User: The only aromatic residue in this site on methylated-DNA--protein-cysteine methyltransferase is a phenylalanine near the end of the chain. What does a nanobody need to bind there?

Target: MESNKKSEYKDMPSVLGVIRLVATDAGLAAILWEGEDYTRTKLSVPERNDQNPILLKTEQQLTEYFAKTRTTFDIPLDFSGTEFQKKVWKALLNVPFGKTITYGGLAKILGDIKAVRAVGGALNKNPVAIIVPCHRIVGATGKMVGFAGGIANKTILLNLENKYKMPSLFDQ

Starting nanobody: QVQLVESGGGLVQAEGSLRLSCLVSGDTSDVLFMGWYRQAPGKQREFVARIIILDGTTYADSVRGRFTISKDNSKKTLYLQMGSLQPEDTAVYYCRLGKKKLYWGQGTQVTVSS

A model of the two together, with the target as the first chain:
């Protein structure tokens, strides 16, 4: 059981709202949206530390990603989950910036085309959104289907990777 | 460089409705998101609702289905339509705006009588 590890957090503003970055000694453990059910991480209540080196590195790389000057991440990750979940999340790391695959495609890569439903469950439990790119997994017709952070967040991330300029909230 | 002015608070009977407004003045370029937060006496300030680009909205579980966040881009105004109000919704409500920095309004009191 990997629950209740000591962890620290830092919050940052983003085009997705305020996001909370959570790290353990071993690496980045979670990226959470404000208003999300934080108990899904199974971490102890994290302590704020705006000077945590992993969190500072994460914040810098996410800032570059949102500014469209970074397409890959170099951040140690500390996954907490079942062996199947970790297998799915590690496979996601191989889906390149600006590309998408289907849920069935991911299940096939994992060696079990029948596992589509289980793959979807693991994506919904992704603890490290954005860096583990579950937003790059789409429905068979290309339709935008469920995403733990909401369909709007998924759409924003896909549009960002398609090199569109993101408008200000009041630009319309 | 922005200012946020909330309005629309007041006293309302349980099961009633109220609409809060937050007028944004100053530089509205590069606004990432806006939201509503609230703080009841003796409690920590808590998230209520957030709106991001593409009309992406998120609500705290305690208000989902009862409150609606929206905006009017031409008026530079954020709204919170509050329905089915209960005494536990009594709080000071704050407007929040995210750019590179976070900005807060001064708050507006909402009091729900039983």
């Amino acid at each position: 059981m990997e629950s209740n590890k000591k962890s620290e957090y830092k919050d940052m503003p983003s085009v997705l709202g305020v996001i909370r970055l959570v790290a353990t000694d071993a690496g980045l453990a979670a990226i959470l949206w404000e208003g999300e059910d934080y108990t899904r991480t199974k971490l102890s209540v994290p302590e704020r530390n705006d000077q945590n080196p992993i969190l500072l590195k994460t914040e810098q790389q996410l800032t570059e990603y949102f500014a469209k000057t970074r397409t890959t991440f170099d951040i140690p990750l500390d996954f907490s989950g079942t062996e199947f979940q970790k297998k799915v999340w590690k496979a996601l790391l191989n889906v390149p910036f600006g590309k998408t695959i289907t849920y069935g495609g991911l299940a096939k890569i994992l060696g079990d085309i029948k596992a589509v439903r289980a793959v979807g469950g693991a994506l919904n439990k992704n603890p490290v959104a954005i860096i583990v790119p579950c937003h790059r997994i789409v429905g068979a017709t290309g339709k935008m289907v469920g995403f733990a952070g909401g369909i709007a967040n998924k759409t924003i991330l896909l549009n960002l990777e398609n090199k569109y300029k993101m408008p200000s909230l009041f630009d319309q | 460089q922005v200012q946020l002015v909330e309005s629309g608070g007041g006293l309302v009977q349980a099961e009633g409705s109220l609409r809060l407004s937050c007028l944004v003045s100053g530089d509205t370029s590069d606004v990432l998101f806006m939201g509503w937060y609230r703080q009841a006496p003796g409690k920590q300030r808590e998230f209520v609702a957030r709106i991001i680009i593409l009309d992406g909205t998120t609500y705290a579980d305690s208000v989902r289905g009862r409150f609606t966040i929206s905006k009017d881009n031409s008026k530079k105004t954020l709204y919170l339509q509050m329905g089915s109000l209960q005494p536990e919704d009594t709080a000071v409500y704050y407007c929040r705006l995210g750019k590179k920095k976070l900005y807060w309004g001064q708050g507006t009191q909402v009091t729900v009588s039983s």

Model: The starting design has no reliable docking position, so its contacts are unknown. All structures and outcomes here are computed, not measured. Numbering is sequential along each chain rather than by an antibody scheme, and each variant is built on and compared with the incumbent, the best design so far.

User: Is D30G, in CDR1, predicted to improve on the start?

Model: Yes, and it becomes the incumbent. Gly30 grazes target Ser168. Losing a charge or gaining flexibility may let the loop approach the target's tail.

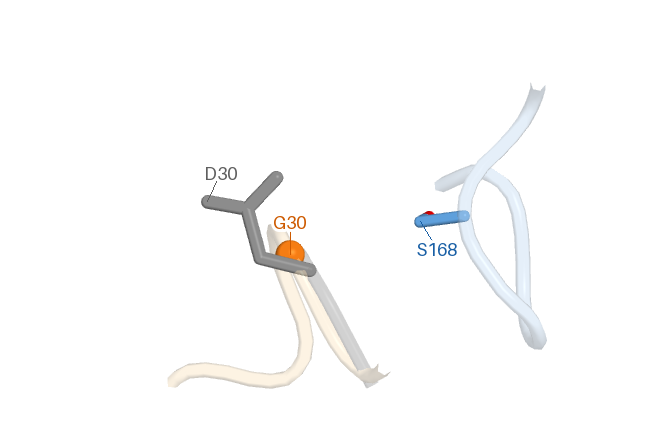
D30G beside target Ser168, with the old side chain gray, the new residue orange and the target blue. The close-ups each come from a single predicted structure, whose polar contacts are dashed; the description keeps to bonds found in a majority of the models.

User: Binder Phe33 rests on target Pro13, Gly17 and Val18, and CDR2's Ile52 on target Leu16 and Ile156, while binder Asp27 has no lasting contact. With D27F+F33Y+I52V, does predicted binding go down?

Model: Yes, it drops sharply, leaving no dependable pose. Disturbed hydrophobic packing is plausible, but no single swap can be blamed.

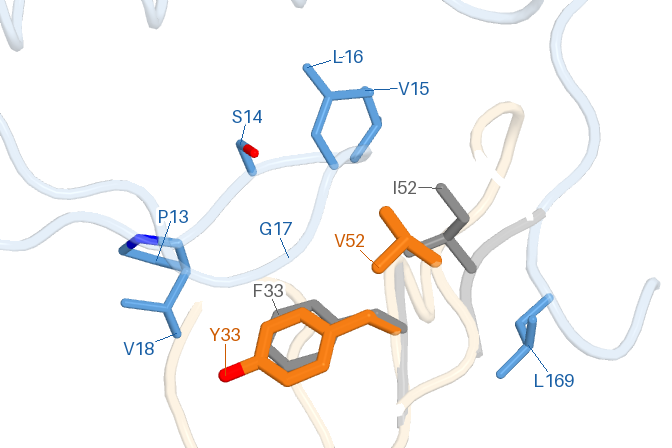
F33Y+I52V overlaid on the earlier pose, near target Pro13, Leu16 and Val18.

User: I need a binder at least as good as the incumbent. CDR2's Gly56 brushes target Ala152. Does G56E clear that bar?

Model: No, it is predicted to fall far short, and its placement is uncertain. A carboxylate probably suits this nonpolar spot poorly.

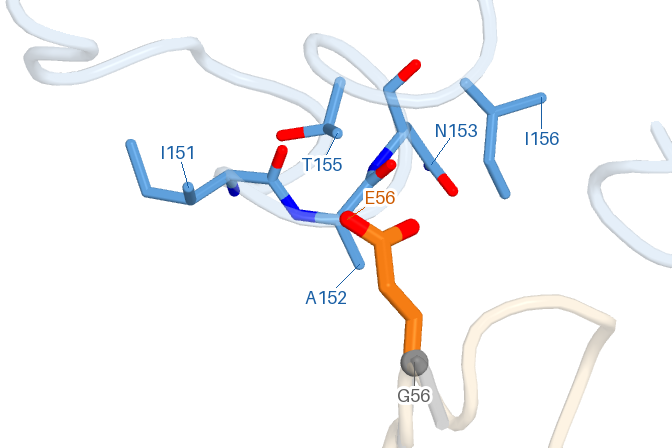
G56E overlaid on the earlier pose, near target Ala152 and Ile156.

User: CDR2's Leu54 lightly meets target Thr155, Ile156 and Asn159. Does L54Y hold on more tightly?

Model: Seemingly not; its predicted grip loosens, and no clear pose emerges. The larger ring may be hard to accommodate in this design.

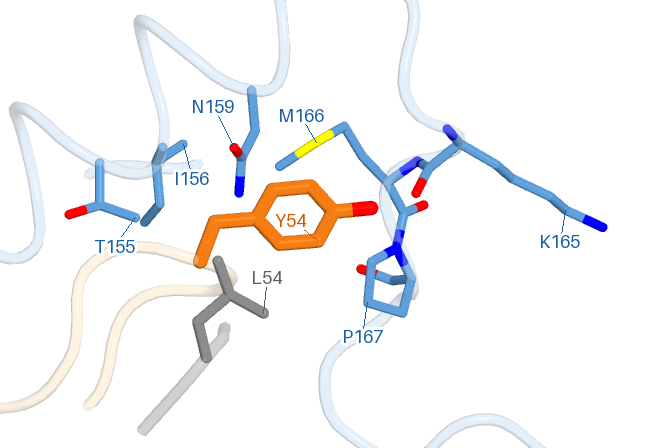
L54Y overlaid on the earlier pose, near target Thr155, Ile156 and Asn159.

User: CDR2's Ile53 lies against target Ile156, Pro167 and Ser168. What does I53V do to binding strength?

Model: Computed strength decreases, and the variant cannot be placed reliably. This design may depend on the packing that the extra carbon supplies.

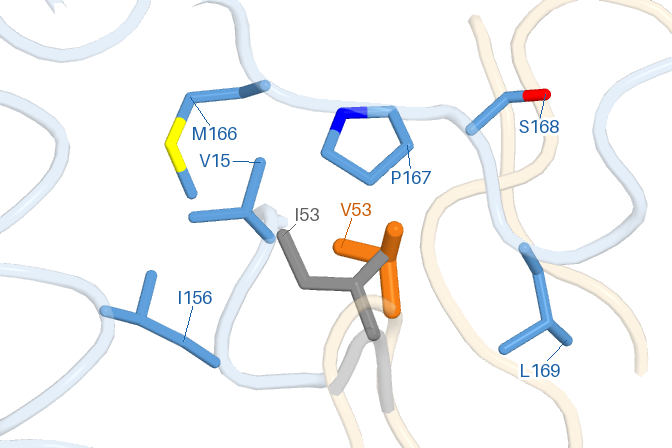
I53V overlaid on the earlier pose, near target Ile156, Pro167 and Ser168.

User: CDR3's Leu102 skims target Pro13 and Val18, much as binder Leu54 and Gly56 skim the target's helix. Is L54Y+G56V+L102F predicted to be an improvement?

Model: Yes, and all three swaps carry forward. Tyr54 settles against target Ile156 and Pro167, Val56 against target Ala152, and Phe102 across target Asp11, Met12, Pro13 and Val18, though binder Val24 loses target Phe170. Fuller packing probably helps. Since L54Y alone fares worse, the gain seems to need one or both of its companions.

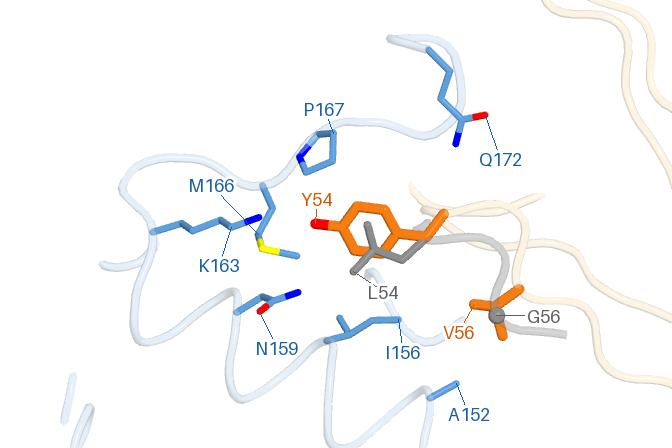
L54Y+G56V near target Ala152, Ile156 and Pro167.

User: Binder Ile52 sits on target Leu16 and Ile156. If I introduce I52L, does binding go down?

Model: No, predicted binding goes up, making this the incumbent. Leu52 keeps both partners. Elsewhere, binder Val24 regains target Phe170, binder Gly30 forms a backbone hydrogen bond to target Ser168, and binder Ile53 reaches target Val15. Binder Phe47 and Tyr54 lose target Gly35 and Pro167 respectively, and binder Arg50 loses its hydrogen bond to target Glu34's backbone. Moving the side chain's branch point may seat the loops better overall.

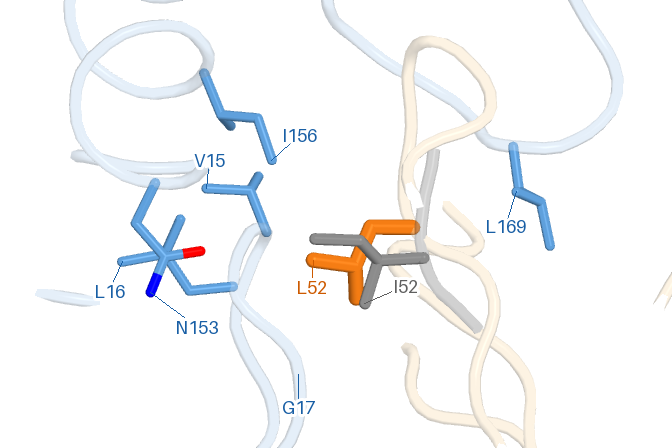
I52L near target Val15, Leu16 and Ile156.

User: With binder Leu52 against target Leu16 and Ile156, does L52F at least match the incumbent?

Model: No, it falls far short in the predictions, with no trustworthy pose. The ring is probably too bulky for that space.

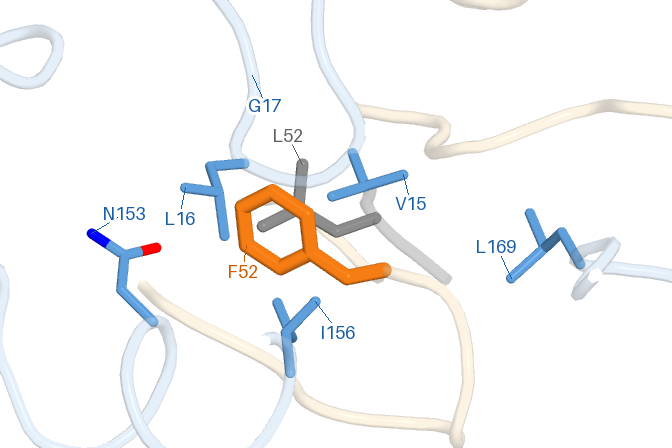
L52F near target Leu16 and Ile156.

User: Binder Tyr54 now contacts target Ile156, Asn159 and Lys163, with a backbone hydrogen bond to target Gln172. CDR3's Lys101 grazes target Pro13, and binder Leu52 sits as before. Does L52T+Y54F+K101R grip more tightly?

Model: Seemingly not; its modelled grip loosens greatly. Thr52 meets target Val15 and Leu16 but loses Ile156. Phe54 contacts target Ile156, Asn159, Met166 and Pro167 without the hydrogen bond, and Arg101 still only grazes target Pro13. Added polarity at 52 or the lost bond could matter, but the swaps are not separated.

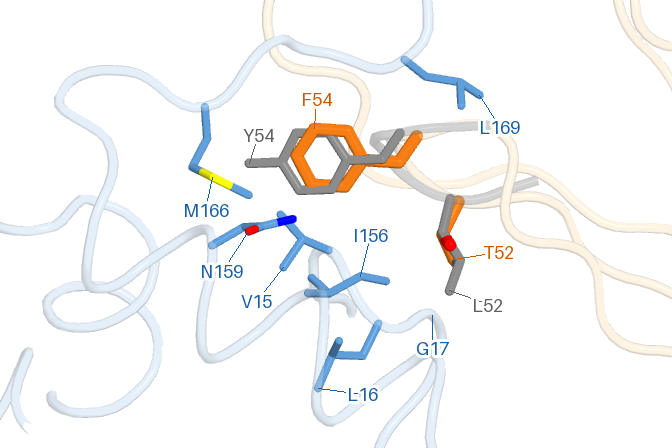
L52T+Y54F near target Leu16, Ile156 and Asn159.

User: CDR2's Arg50 forms a salt bridge with target Glu34. What is the impact of R50L?

Model: Predicted binding strength decreases steeply, and the docking becomes uncertain. Leucine cannot pair with the carboxylate, which likely explains the loss.

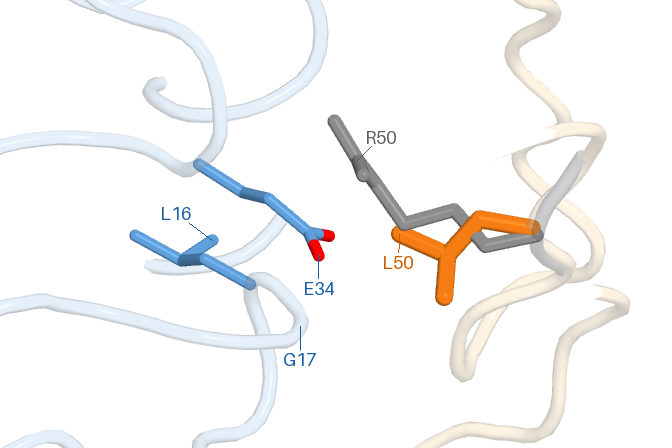
R50L overlaid on the earlier pose, near target Glu34.

User: CDR2's Asp55 only just reaches target Gln172. Is D55V predicted to beat the incumbent?

Model: No, it is a large step backward. Val55 has no persistent target contact, while binder Arg50 regains its hydrogen bond to target Glu34's backbone. These contacts do not explain the drop.

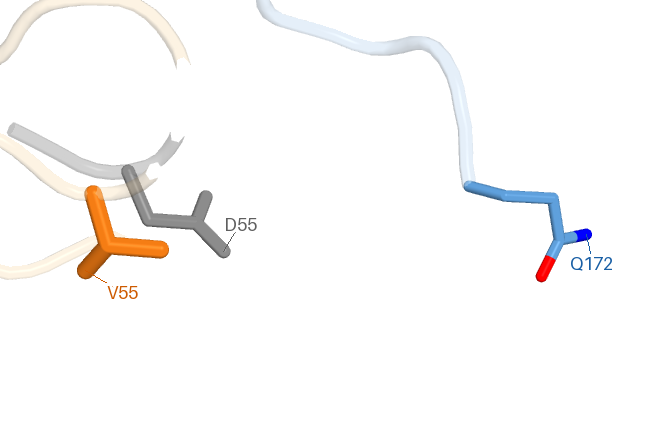
D55V near target Gln172.

User: Binder Ile53 now leans on target Val15, Ile156, Pro167 and Ser168. Does binding go down with I53T?

Model: No, it is expected to hold about steady, and the incumbent stays. Thr53 merely brushes target Ile156, Met166, Pro167 and Leu169, and binder Tyr54 loses target Ile156. The remaining interface apparently tolerates looser packing here.

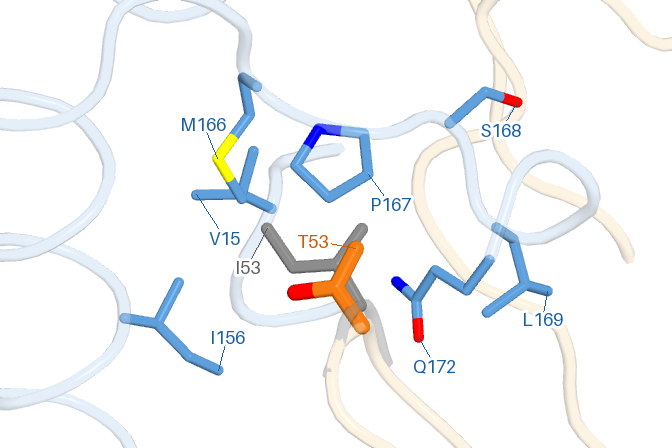
I53T near target Ile156, Met166, Pro167 and Leu169.

User: Starting from those same Ile53 contacts, does I53V clear the bar this incumbent sets?

Model: Yes, it roughly matches it in the predictions, without replacing it. Val53 keeps target Ile156, Pro167 and Ser168 but loses Val15. The same swap hurts the earlier design, so the intervening changes may make this position more forgiving.

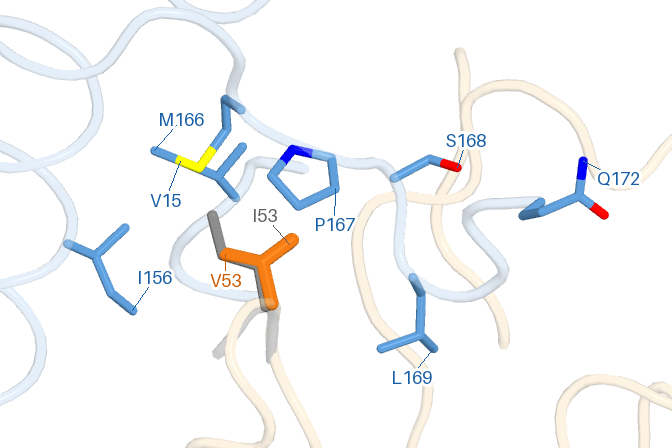
I53V near target Val15, Ile156, Pro167 and Ser168.

User: Binder Phe102 covers target Asp11, Met12, Pro13 and Val18. Does F102V hold on more tightly?

Model: Seemingly not; its computed grip is far looser. Val102 only skims target Pro13 and Val18. Binder Tyr37 loses its hydrogen bond and packing with target Glu34, and binder Ile53 loses target Ser168, although binder Tyr54 and Val56 regain target Pro167 and Ala152 respectively. Valine is probably too small to cover these strands.

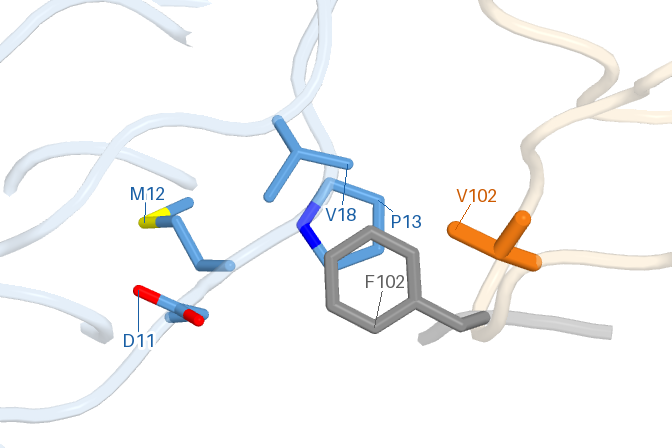
F102V near target Asp11, Met12, Pro13 and Val18.

User: Binder Leu52 bridges target Leu16 and Ile156. How does L52D affect binding strength?

Model: Predicted strength decreases greatly, with no convincing pose. Burying a charge between two hydrophobic side chains is likely costly.

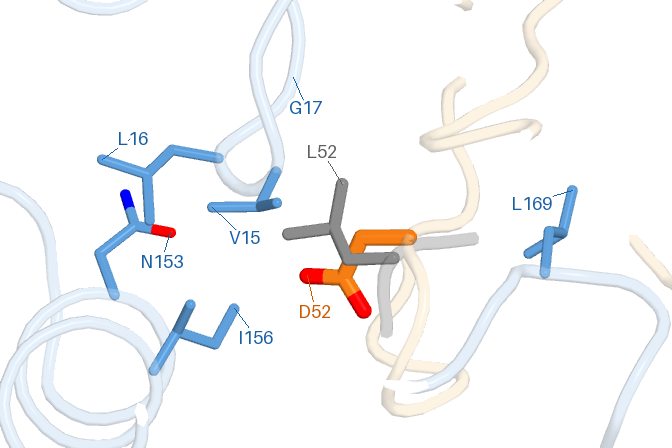
L52D near target Leu16 and Ile156.

User: Which design comes out best, and what does this target want?

Model: D30G+I52L+L54Y+G56V+L102F is predicted to be far better than the start, with moderate confidence in its interface.

Its sequence: QVQLVESGGGLVQAEGSLRLSCLVSGDTSGVLFMGWYRQAPGKQREFVARILIYDVTTYADSVRGRFTISKDNSKKTLYLQMGSLQPEDTAVYYCRLGKKKFYWGQGTQVTVSS

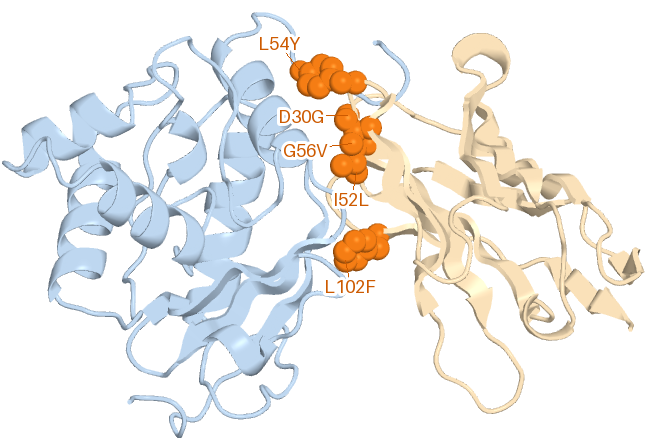
The final complex, with the target pale blue, the binder pale orange and side chains that differ from the start as orange spheres.

The predictions favor a largely hydrophobic face with a charged anchor. Binder Arg50 and Arg96 form salt bridges with target Glu34, and binder Tyr37 adds a hydrogen bond. The tail's aromatic residue, target Phe170, lies against binder Val24, Thr28, Val31, Met34 and Asn73, though no swap tests those positions.

On the binder, the predictions favor glycine over aspartate at 30, leucine at 52 to span target Leu16 and Ile156, and a broad ring at 102 over the target's strands. Tyr54 and Val56 cover the target's helix but are supported only in combination with Phe102. Position 53 accepts valine or threonine in the best design.

They disfavor a ring or negative charge at 52, glutamate at 56, a small side chain at 102, and giving up Arg50. They also favor keeping Asp55, despite how little of the target it touches.